# Nanobody design against the transcriptional regulator MraZ

The nanobody covered a patch of the bacterial transcriptional regulator MraZ where glycine-rich strands, helices and loops came together. This surface offered both exposed backbone and a spread of aromatic and aliphatic side chains. All structures were predicted, and each edit's effect was inferred from the modelled interface, not measured.

Target sequence: MLFLGEYDYTIDAKQRLAIPAEVRDVLNPEVHGAAFIAAPGGNGSLWLWPEKTFERLSTEFDSSLLGDDQLDDFERLMFSQAARVPLDSAGRVRLPARLLTQYGLKDSVKVLGVRDHLELVDPVEWEAERKRLEPAKEEMIKSARRTMADRRRKLDQ

Starting nanobody: QVQLVESGGGLVQAGGSLRLSCAASGFTSGIMLMAWYRQAPGKQRELVAAIVFWRSTLYADFVKGRFTISRGNAKNTVYLQMNSLSVEDTAVYYCATLTILEGGRLSQYWGQGTQVTVSS

A model of the two together, with the target as the first chain:
Amino acid sequence: MLFLGEYDYTIDAKQRLAIPAEVRDVLNPEVHGAAFIAAPGGNGSLWLWPEKTFERLSTEFDSSLLGDDQLDDFERLMFSQAARVPLDSAGRVRLPARLLTQYGLKDSVKVLGVRDHLELVDPVEWEAERKRLEPAKEEMIKSARRTMADRRRKLDQ
Amino acid sequence: QVQLVESGGGLVQAGGSLRLSCAASGFTSGIMLMAWYRQAPGKQRELVAAIVFWRSTLYADFVKGRFTISRGNAKNTVYLQMNSLSVEDTAVYYCATLTILEGGRLSQYWGQGTQVTVSS
């Protein structure tokens, strides 16, 4: 399963968002479920996970970094802020109003395919992030090339 | 793999303040949390503060409102503002992450640490 691309969509008056056809085409209900989980994302945006992918993620919360009481707090934050959003027959999900408000999502939204999940972002915020990333792109490429050269030298020894 | 660089440690008098910073670099990932830990000589490493999902903060009880973890303007950067420092805060402070990898697996990464020394 591989989610790709950028999509400009709208959230309608009933808080519904279309899921890209390219995304729906790679979903298998037996493997991925018939719903998404809307949950806090790792970069501060709202993410949509295939339901069964999120279930697997939730079983991998490891106490090796967090103590038992901090792990309990982490889980309470994640699951209390998550919502299951079923895919309807028209290929849409209905997002809770509280999540739209919390993440600043209005009638226009950018949907990003990010391998195993979707990311929902405000279009204005996304365009600003793209402009920030463009100057850093060259330095990130240089850093990656240096890392690869260093690894090749170590392997040749 | 994620590389973490801490900075901002040093020597400070009791009652003083320091601001630590941590930047994560390397492959793109979904960083679920960034945290500060500390380890004093002869003691176990302990959580100081964490920012979770870039929105919620957690603090150890011993912090008692003296420290604040915050998100930096630069991507994947956090600060720890430490106020009202006492000699008991002397430790090596470590940045750590909990990161999602491909396939939904979670992995942790640690920085090298930065020394904070509080003199009386």

Residues are numbered sequentially along each chain, not by an antibody scheme. Each candidate was made by editing the working design, the best nanobody up to that point, and was compared with it.

## 1. Positions 30 and 31

Changing glycine 30 to glutamine and isoleucine 31 to glutamine sent computed binding sharply down. Both CDR1 residues had only grazed the target, Gly30 at its Gly42 and Trp47, and Ile31 at its Gly42 and Asn43. The candidate could not be placed reliably, and neither edit could be blamed alone.

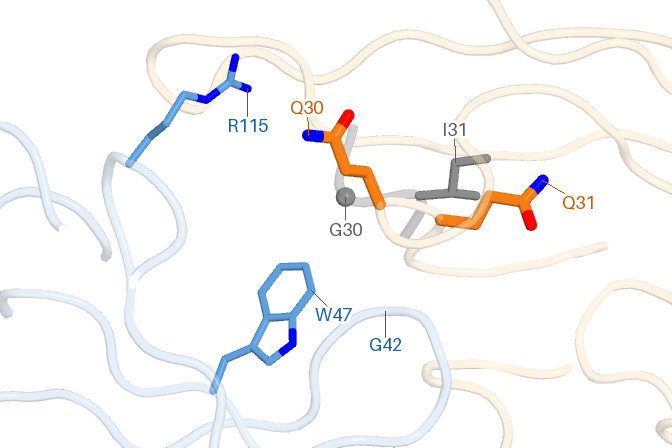
Glycine 30 and isoleucine 31 to glutamine, with old side chains gray, new ones orange, and target Gly42, Trp47 and Arg115 blue. Only one of the repeated predictions is pictured each time, with dashes for its possible hydrogen bonds; the text follows the consensus of the predictions, so the two can differ.

## 2. Position 98

Leucine 98 to tryptophan, in CDR3, was predicted to be deleterious. The leucine had rested against Leu65 in a target loop. The new binding geometry was uncertain, but an indole ring may have been too bulky for this contact between leucines.

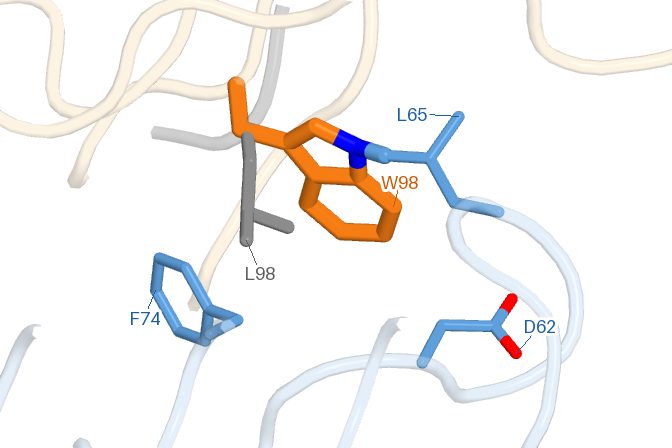
Leucine 98 to tryptophan, with target Asp62, Leu65 and Phe74.

## 3. Position 53

With phenylalanine 53 changed to tyrosine, the nanobody was predicted to bind worse. This CDR2 ring had sat among target Pro40, Phe74, Leu77 and Met78. No dependable structure emerged, though a ring held in the same place might have buried its new hydroxyl without a hydrogen-bond partner.

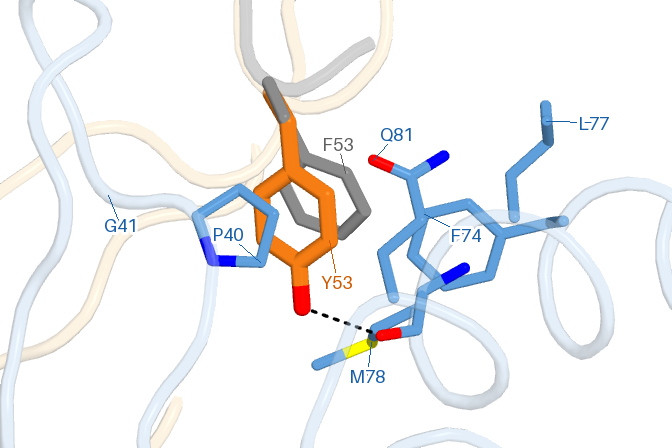
Phenylalanine 53 to tyrosine, with target Pro40, Phe74, Leu77 and Met78.

## 4. Position 30

Glycine 30 to proline lowered computed binding. The glycine had lain lightly against target Gly42 and Trp47, and the proline's contacts could not be established. Proline adds bulk and restricts the backbone, either of which could have disturbed CDR1.

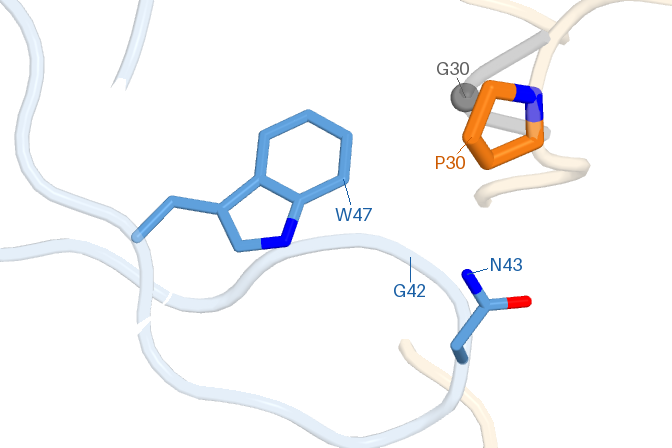
Glycine 30 to proline, with target Gly42, Asn43 and Trp47.

## 5. Positions 58 and 106

Leucine 58 to valine and leucine 106 to valine were together predicted to be deleterious. Leu58 in CDR2 had touched target Asp73, while Leu106 in CDR3 had met target Leu57 and Phe61. The shorter valines may have fallen short of these partners, but the complex was too uncertain to show this or to separate the edits.

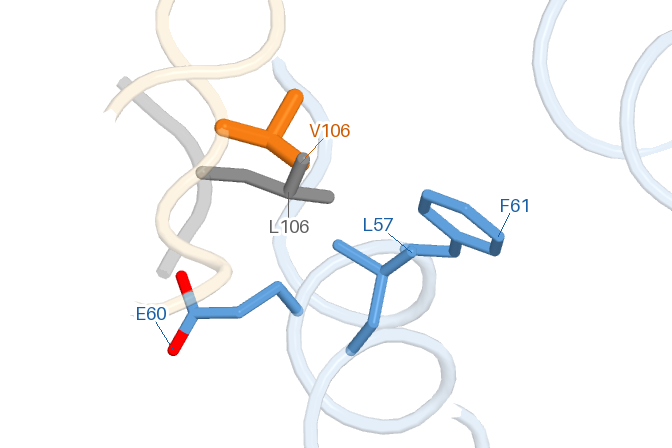
Leucine 106 to valine, with target Leu57, Glu60 and Phe61.

## 6. Positions 56 and 108

Serine 56 to glycine with glutamine 108 to aspartate was predicted to be neutral. Binder position 56 lost its contact with target Leu77. Asp108 kept the glutamine's packing and hydrogen bond at target Leu65 and added bonds to the backbone and side chain of target Ser64. Elsewhere, the backbone of binder Gly103 bonded to target Asp116, while binder Leu106 left target Leu57. Gains and losses may have cancelled, and neither edit was kept.

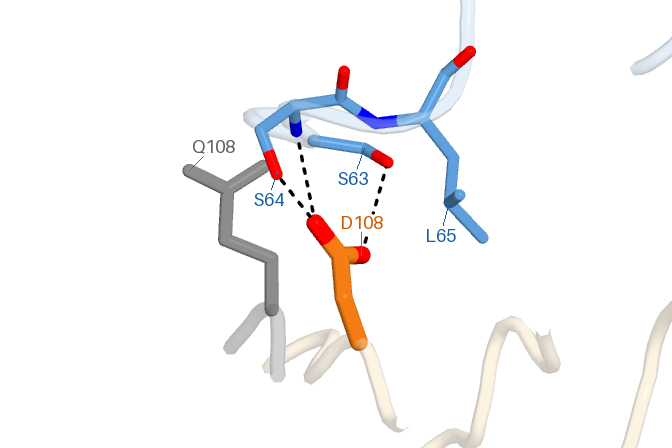
Glutamine 108 to aspartate, with target Ser63, Ser64 and Leu65.

## 7. Position 30

When glycine 30 was changed to phenylalanine, computed binding fell steeply. No trustworthy arrangement replaced the glycine's light contact with target Gly42 and Trp47. Taken with the glutamine and proline candidates, this suggested that the site lacked room for a side chain or needed glycine's backbone freedom.

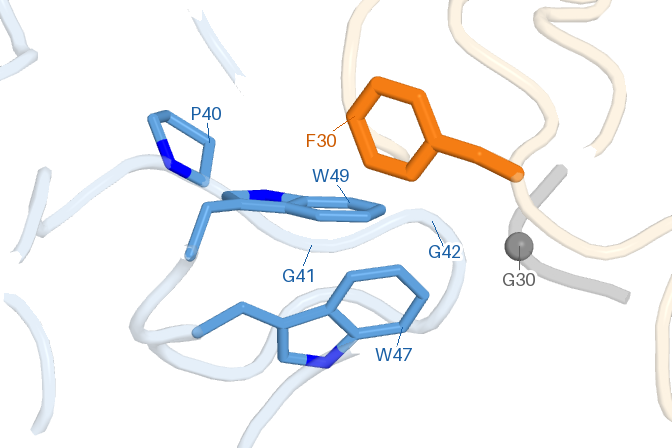
Glycine 30 to phenylalanine, with target Gly41, Gly42, Trp47 and Trp49.

## 8. Positions 98 and 100

A candidate combining leucine 98 to tryptophan and isoleucine 100 to threonine was predicted to bind worse. Leu98 had contacted target Leu65, and Ile100 had leaned on target Trp47 and Trp49; their replacements could not be located with confidence. Threonine offers those rings less nonpolar surface, but the tryptophan edit had been unfavorable alone, so the threonine's share was unknown.

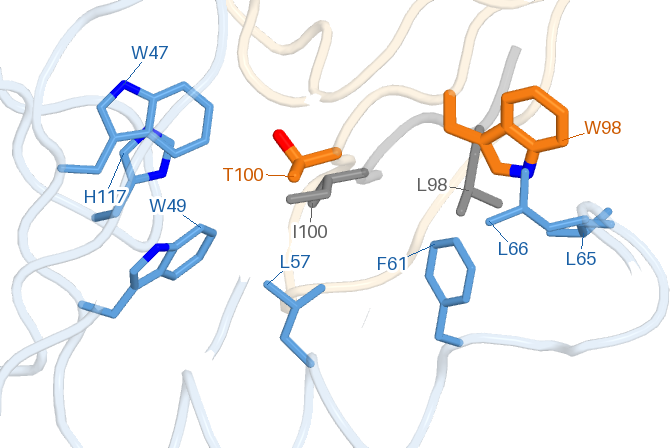
Leucine 98 to tryptophan and isoleucine 100 to threonine, with target Trp47, Trp49 and Leu65.

## 9. Position 29

Serine 29 to asparagine raised computed binding. The serine had made no lasting contact, whereas the asparagine hydrogen-bonded to target Asn43, probably because its amide reached farther. Binder Leu106 lost its contact with target Leu57. This candidate replaced the starting nanobody as the working design.

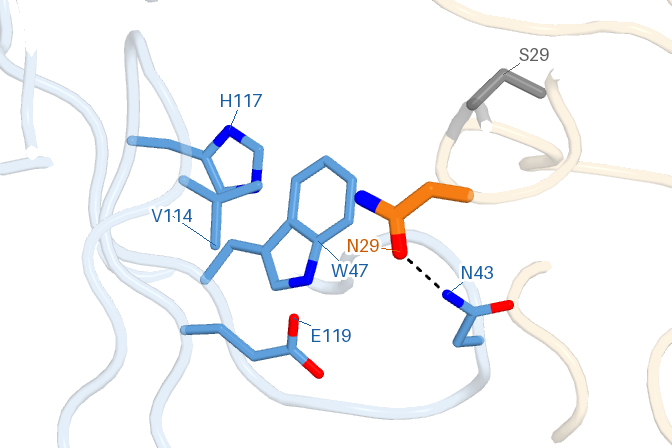
Serine 29 to asparagine, with target Asn43, Trp47 and Glu119.

## 10. Position 104

Glycine 104 to alanine, in CDR3, was predicted to be beneficial. The glycine had merely brushed target Leu57 and Glu60. Alanine packed against that leucine and made a backbone hydrogen bond to target Asp116, while the backbone of binder Leu106 gained one to target Glu60. The methyl group plausibly filled a small gap and steadied the loop. Ala104 joined Asn29 in the working design.

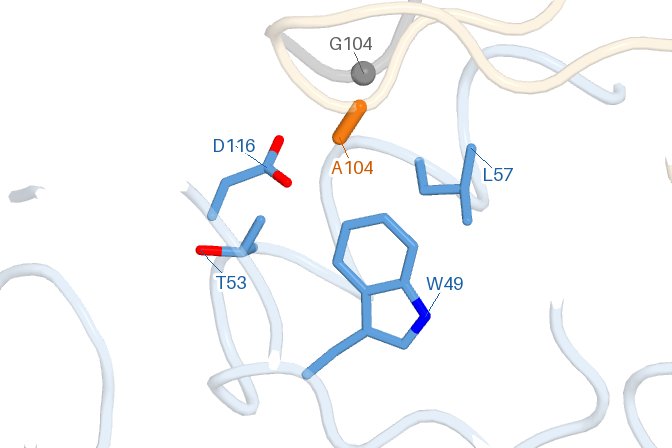
Glycine 104 to alanine, with target Trp49, Thr53, Leu57 and Asp116.

## 11. Position 53

Phenylalanine 53 to asparagine gave a nanobody predicted to bind far worse. Asparagine retained the ring's contact with target Pro40 but lost Phe74, Leu77 and Met78. The nanobody shifted: its Asn29 let go of target Asn43, its Met32 left target Gly41 and met Met78, and its Ile31 formed a backbone bond with target Gly42. In this setting, the new contacts apparently did not repay the lost hydrophobic packing.

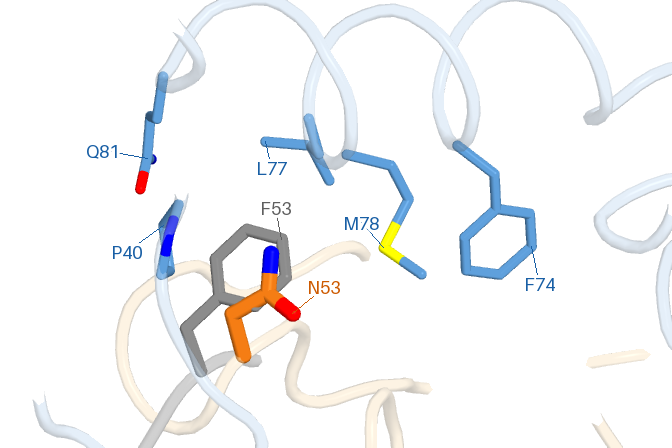
Phenylalanine 53 to asparagine, with target Pro40, Phe74, Leu77 and Met78.

## 12. Position 55

After arginine 55 was changed to glutamine, computed binding went down. The CDR2 arginine had lain along target Gln102 and Tyr103 and hydrogen-bonded to the backbone of target Gly44 and Gln102. Glutamine still bonded to Gln102 and touched Tyr103, but seemed too short to bridge to Gly44. Amid other rearrangements, binder Asn29 lost its bonds to target Asn43.

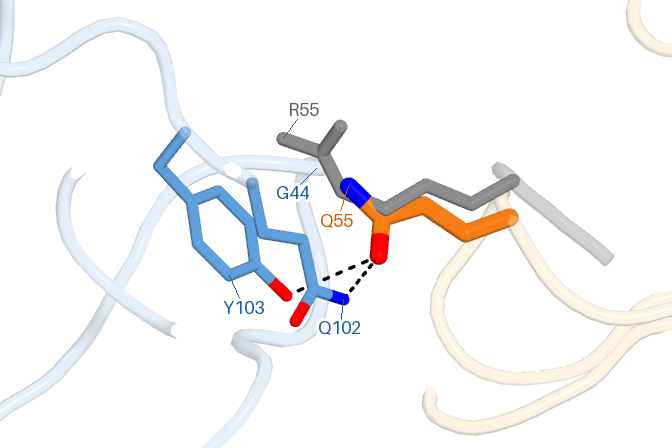
Arginine 55 to glutamine, with target Gly44, Gln102 and Tyr103.

## 13. Positions 29 and 98

Asparagine 29 to tryptophan with leucine 98 to phenylalanine was predicted to be strongly deleterious. Trp29 gave up the hydrogen bonds to target Asn43 and lay against target Arg115 and Asp116. Phe98 kept contact with target Phe74 but traded target Leu65 for Leu66. Both rings found partners, yet either the lost polar bonds or the altered packing could have caused the drop.

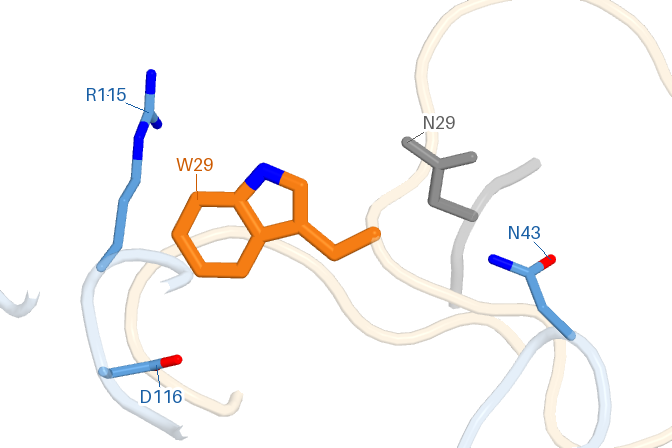
Asparagine 29 to tryptophan, with target Asn43, Arg115 and Asp116.

## 14. Positions 32 and 108

Changing methionine 32 to leucine and glutamine 108 to lysine moved computed binding up. Leu32 in CDR1 stayed on target Gly41 and touched target Met78 in place of Phe74. Lys108 kept packing against target Leu65 but lost the glutamine's contacts with target Leu66. A new backbone-to-backbone hydrogen bond between binder Ile31 and target Asn43 may have helped, though the contacts did not clearly explain the gain. Both edits were carried forward, their separate effects unknown.

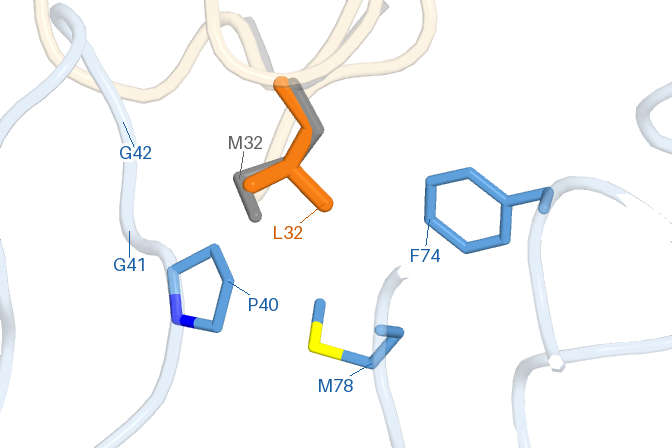
Methionine 32 to leucine, with target Gly41, Phe74 and Met78.

## 15. Positions 29 and 104

Returning asparagine 29 to serine and alanine 104 to glycine brought computed binding down. Asn29 had by now been hydrogen-bonding to target Glu119, and serine made only faint contacts. Gly104 lost alanine's hold on target Leu57 and Asp116, and binder Leu106 came away from target Leu57 and Glu60. This agreed with the earlier single edits at both positions.

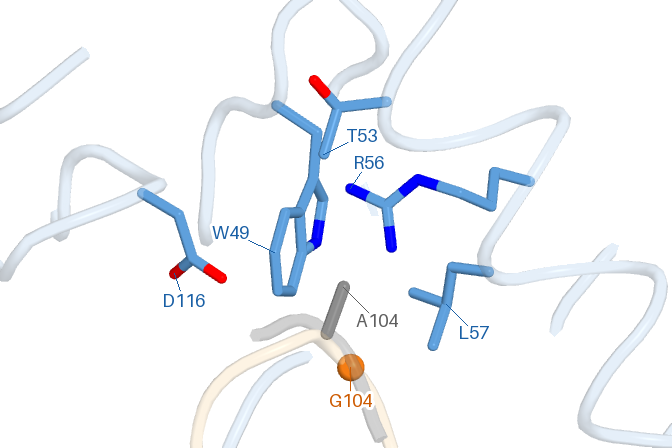
Alanine 104 to glycine, with target Thr53, Arg56, Leu57 and Asp116.

## 16. Position 105

Arginine 105 to methionine, in CDR3, was predicted to be deleterious. The arginine had only skimmed target Leu57 and Glu60, and methionine made no consistent contact, so direct interactions explained little. A longer-range attraction between the positive arginine and the negative Glu60 may have been lost.

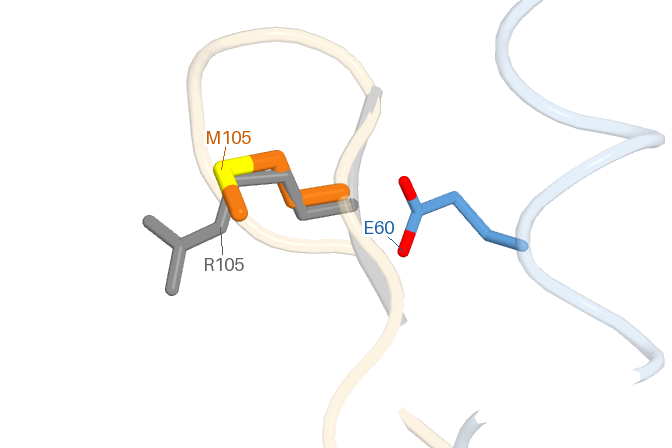
Arginine 105 to methionine, with target Glu60.

## 17. Position 104

Alanine 104 to arginine caused a large fall in computed binding. The packing against target Leu57 and the backbone bond to target Asp116 gave way to glancing contacts with those residues and Glu60. Despite the acidic neighbors, no salt bridge appeared, and arginine was probably too large for a space that suited a methyl group.

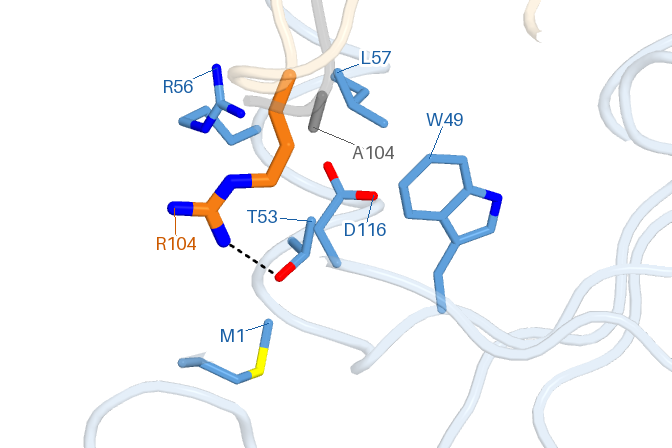
Alanine 104 to arginine, with target Trp49, Arg56, Leu57 and Asp116.

## 18. Positions 53 and 54

With phenylalanine 53 changed to asparagine and tryptophan 54 to glutamine, the nanobody was predicted to bind better. Asn53 again kept target Pro40 and lost Phe74, Leu77 and Met78. This time it also packed against target Gly44 and Tyr103, and hydrogen-bonded to that tyrosine and to the backbone of target Gly41 and Ser45. Gln54 kept the tryptophan's contact with target Gly44 but not Asn43. Binder Leu58 reached target Phe74, and binder Ile100 reached target Gly41.

A smaller neighbor may have let the asparagine find the polar partners it lacked in candidate 11. However, Leu32 and Lys108 had also arrived since then, so the difference could not be assigned to Gln54 alone. Both edits were kept.

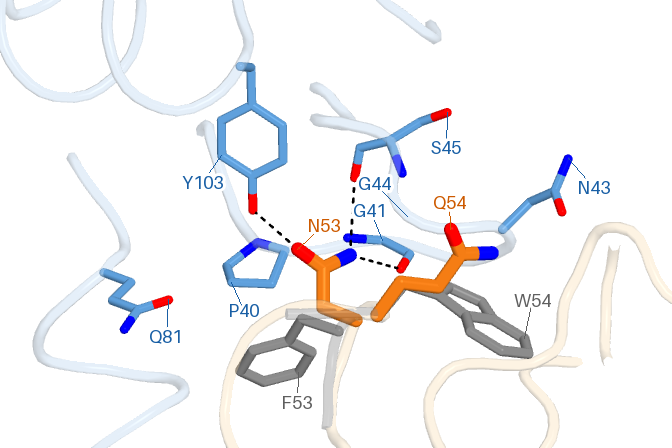
Phenylalanine 53 to asparagine and tryptophan 54 to glutamine, with target Pro40, Gly41, Gly44, Ser45 and Tyr103.

## The final design

Candidate 18 was the best overall, with a confidently modelled interface and far better predicted binding than the start. It carried Asn29, Leu32, Asn53, Gln54, Ala104 and Lys108.

Final nanobody: QVQLVESGGGLVQAGGSLRLSCAASGFTNGILLMAWYRQAPGKQRELVAAIVNQRSTLYADFVKGRFTISRGNAKNTVYLQMNSLSVEDTAVYYCATLTILEGARLSKYWGQGTQVTVSS

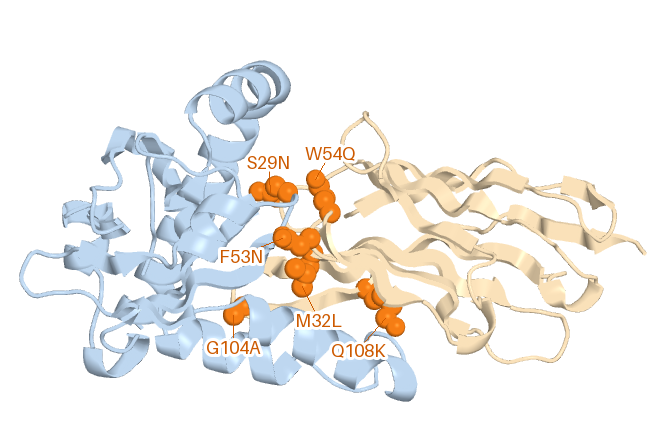
The final complex, with MraZ pale blue, the nanobody pale orange, and side chains that differ from the start as orange spheres.

## What MraZ wanted from a binder

The predictions favored medium-sized aliphatic side chains on the target's hydrophobic surface. Binder Leu98 and Leu106 covered target Leu65, Ile100 met target Trp47 and Trp49, and binder Leu32, Leu33, Val52 and Leu58 gathered around target Phe74. At binder position 104, alanine suited target Leu57 better than glycine or arginine did.

They also favored polar groups able to reach exposed target backbone, as binder Tyr37, Asn53, Arg55 and Lys108 did. Asparagine outperformed phenylalanine at position 53 only in the design that also held Gln54, Leu32 and Lys108, where its amide found hydrogen bonds. Asparagine was preferred at binder position 29 and arginine at 105, although neither held a steady contact in the final model.

The predictions argued against replacing binder Gly30 and against tyrosine at 53. Candidates with an aromatic ring at 98, or with valines at both 58 and 106, also lost computed binding.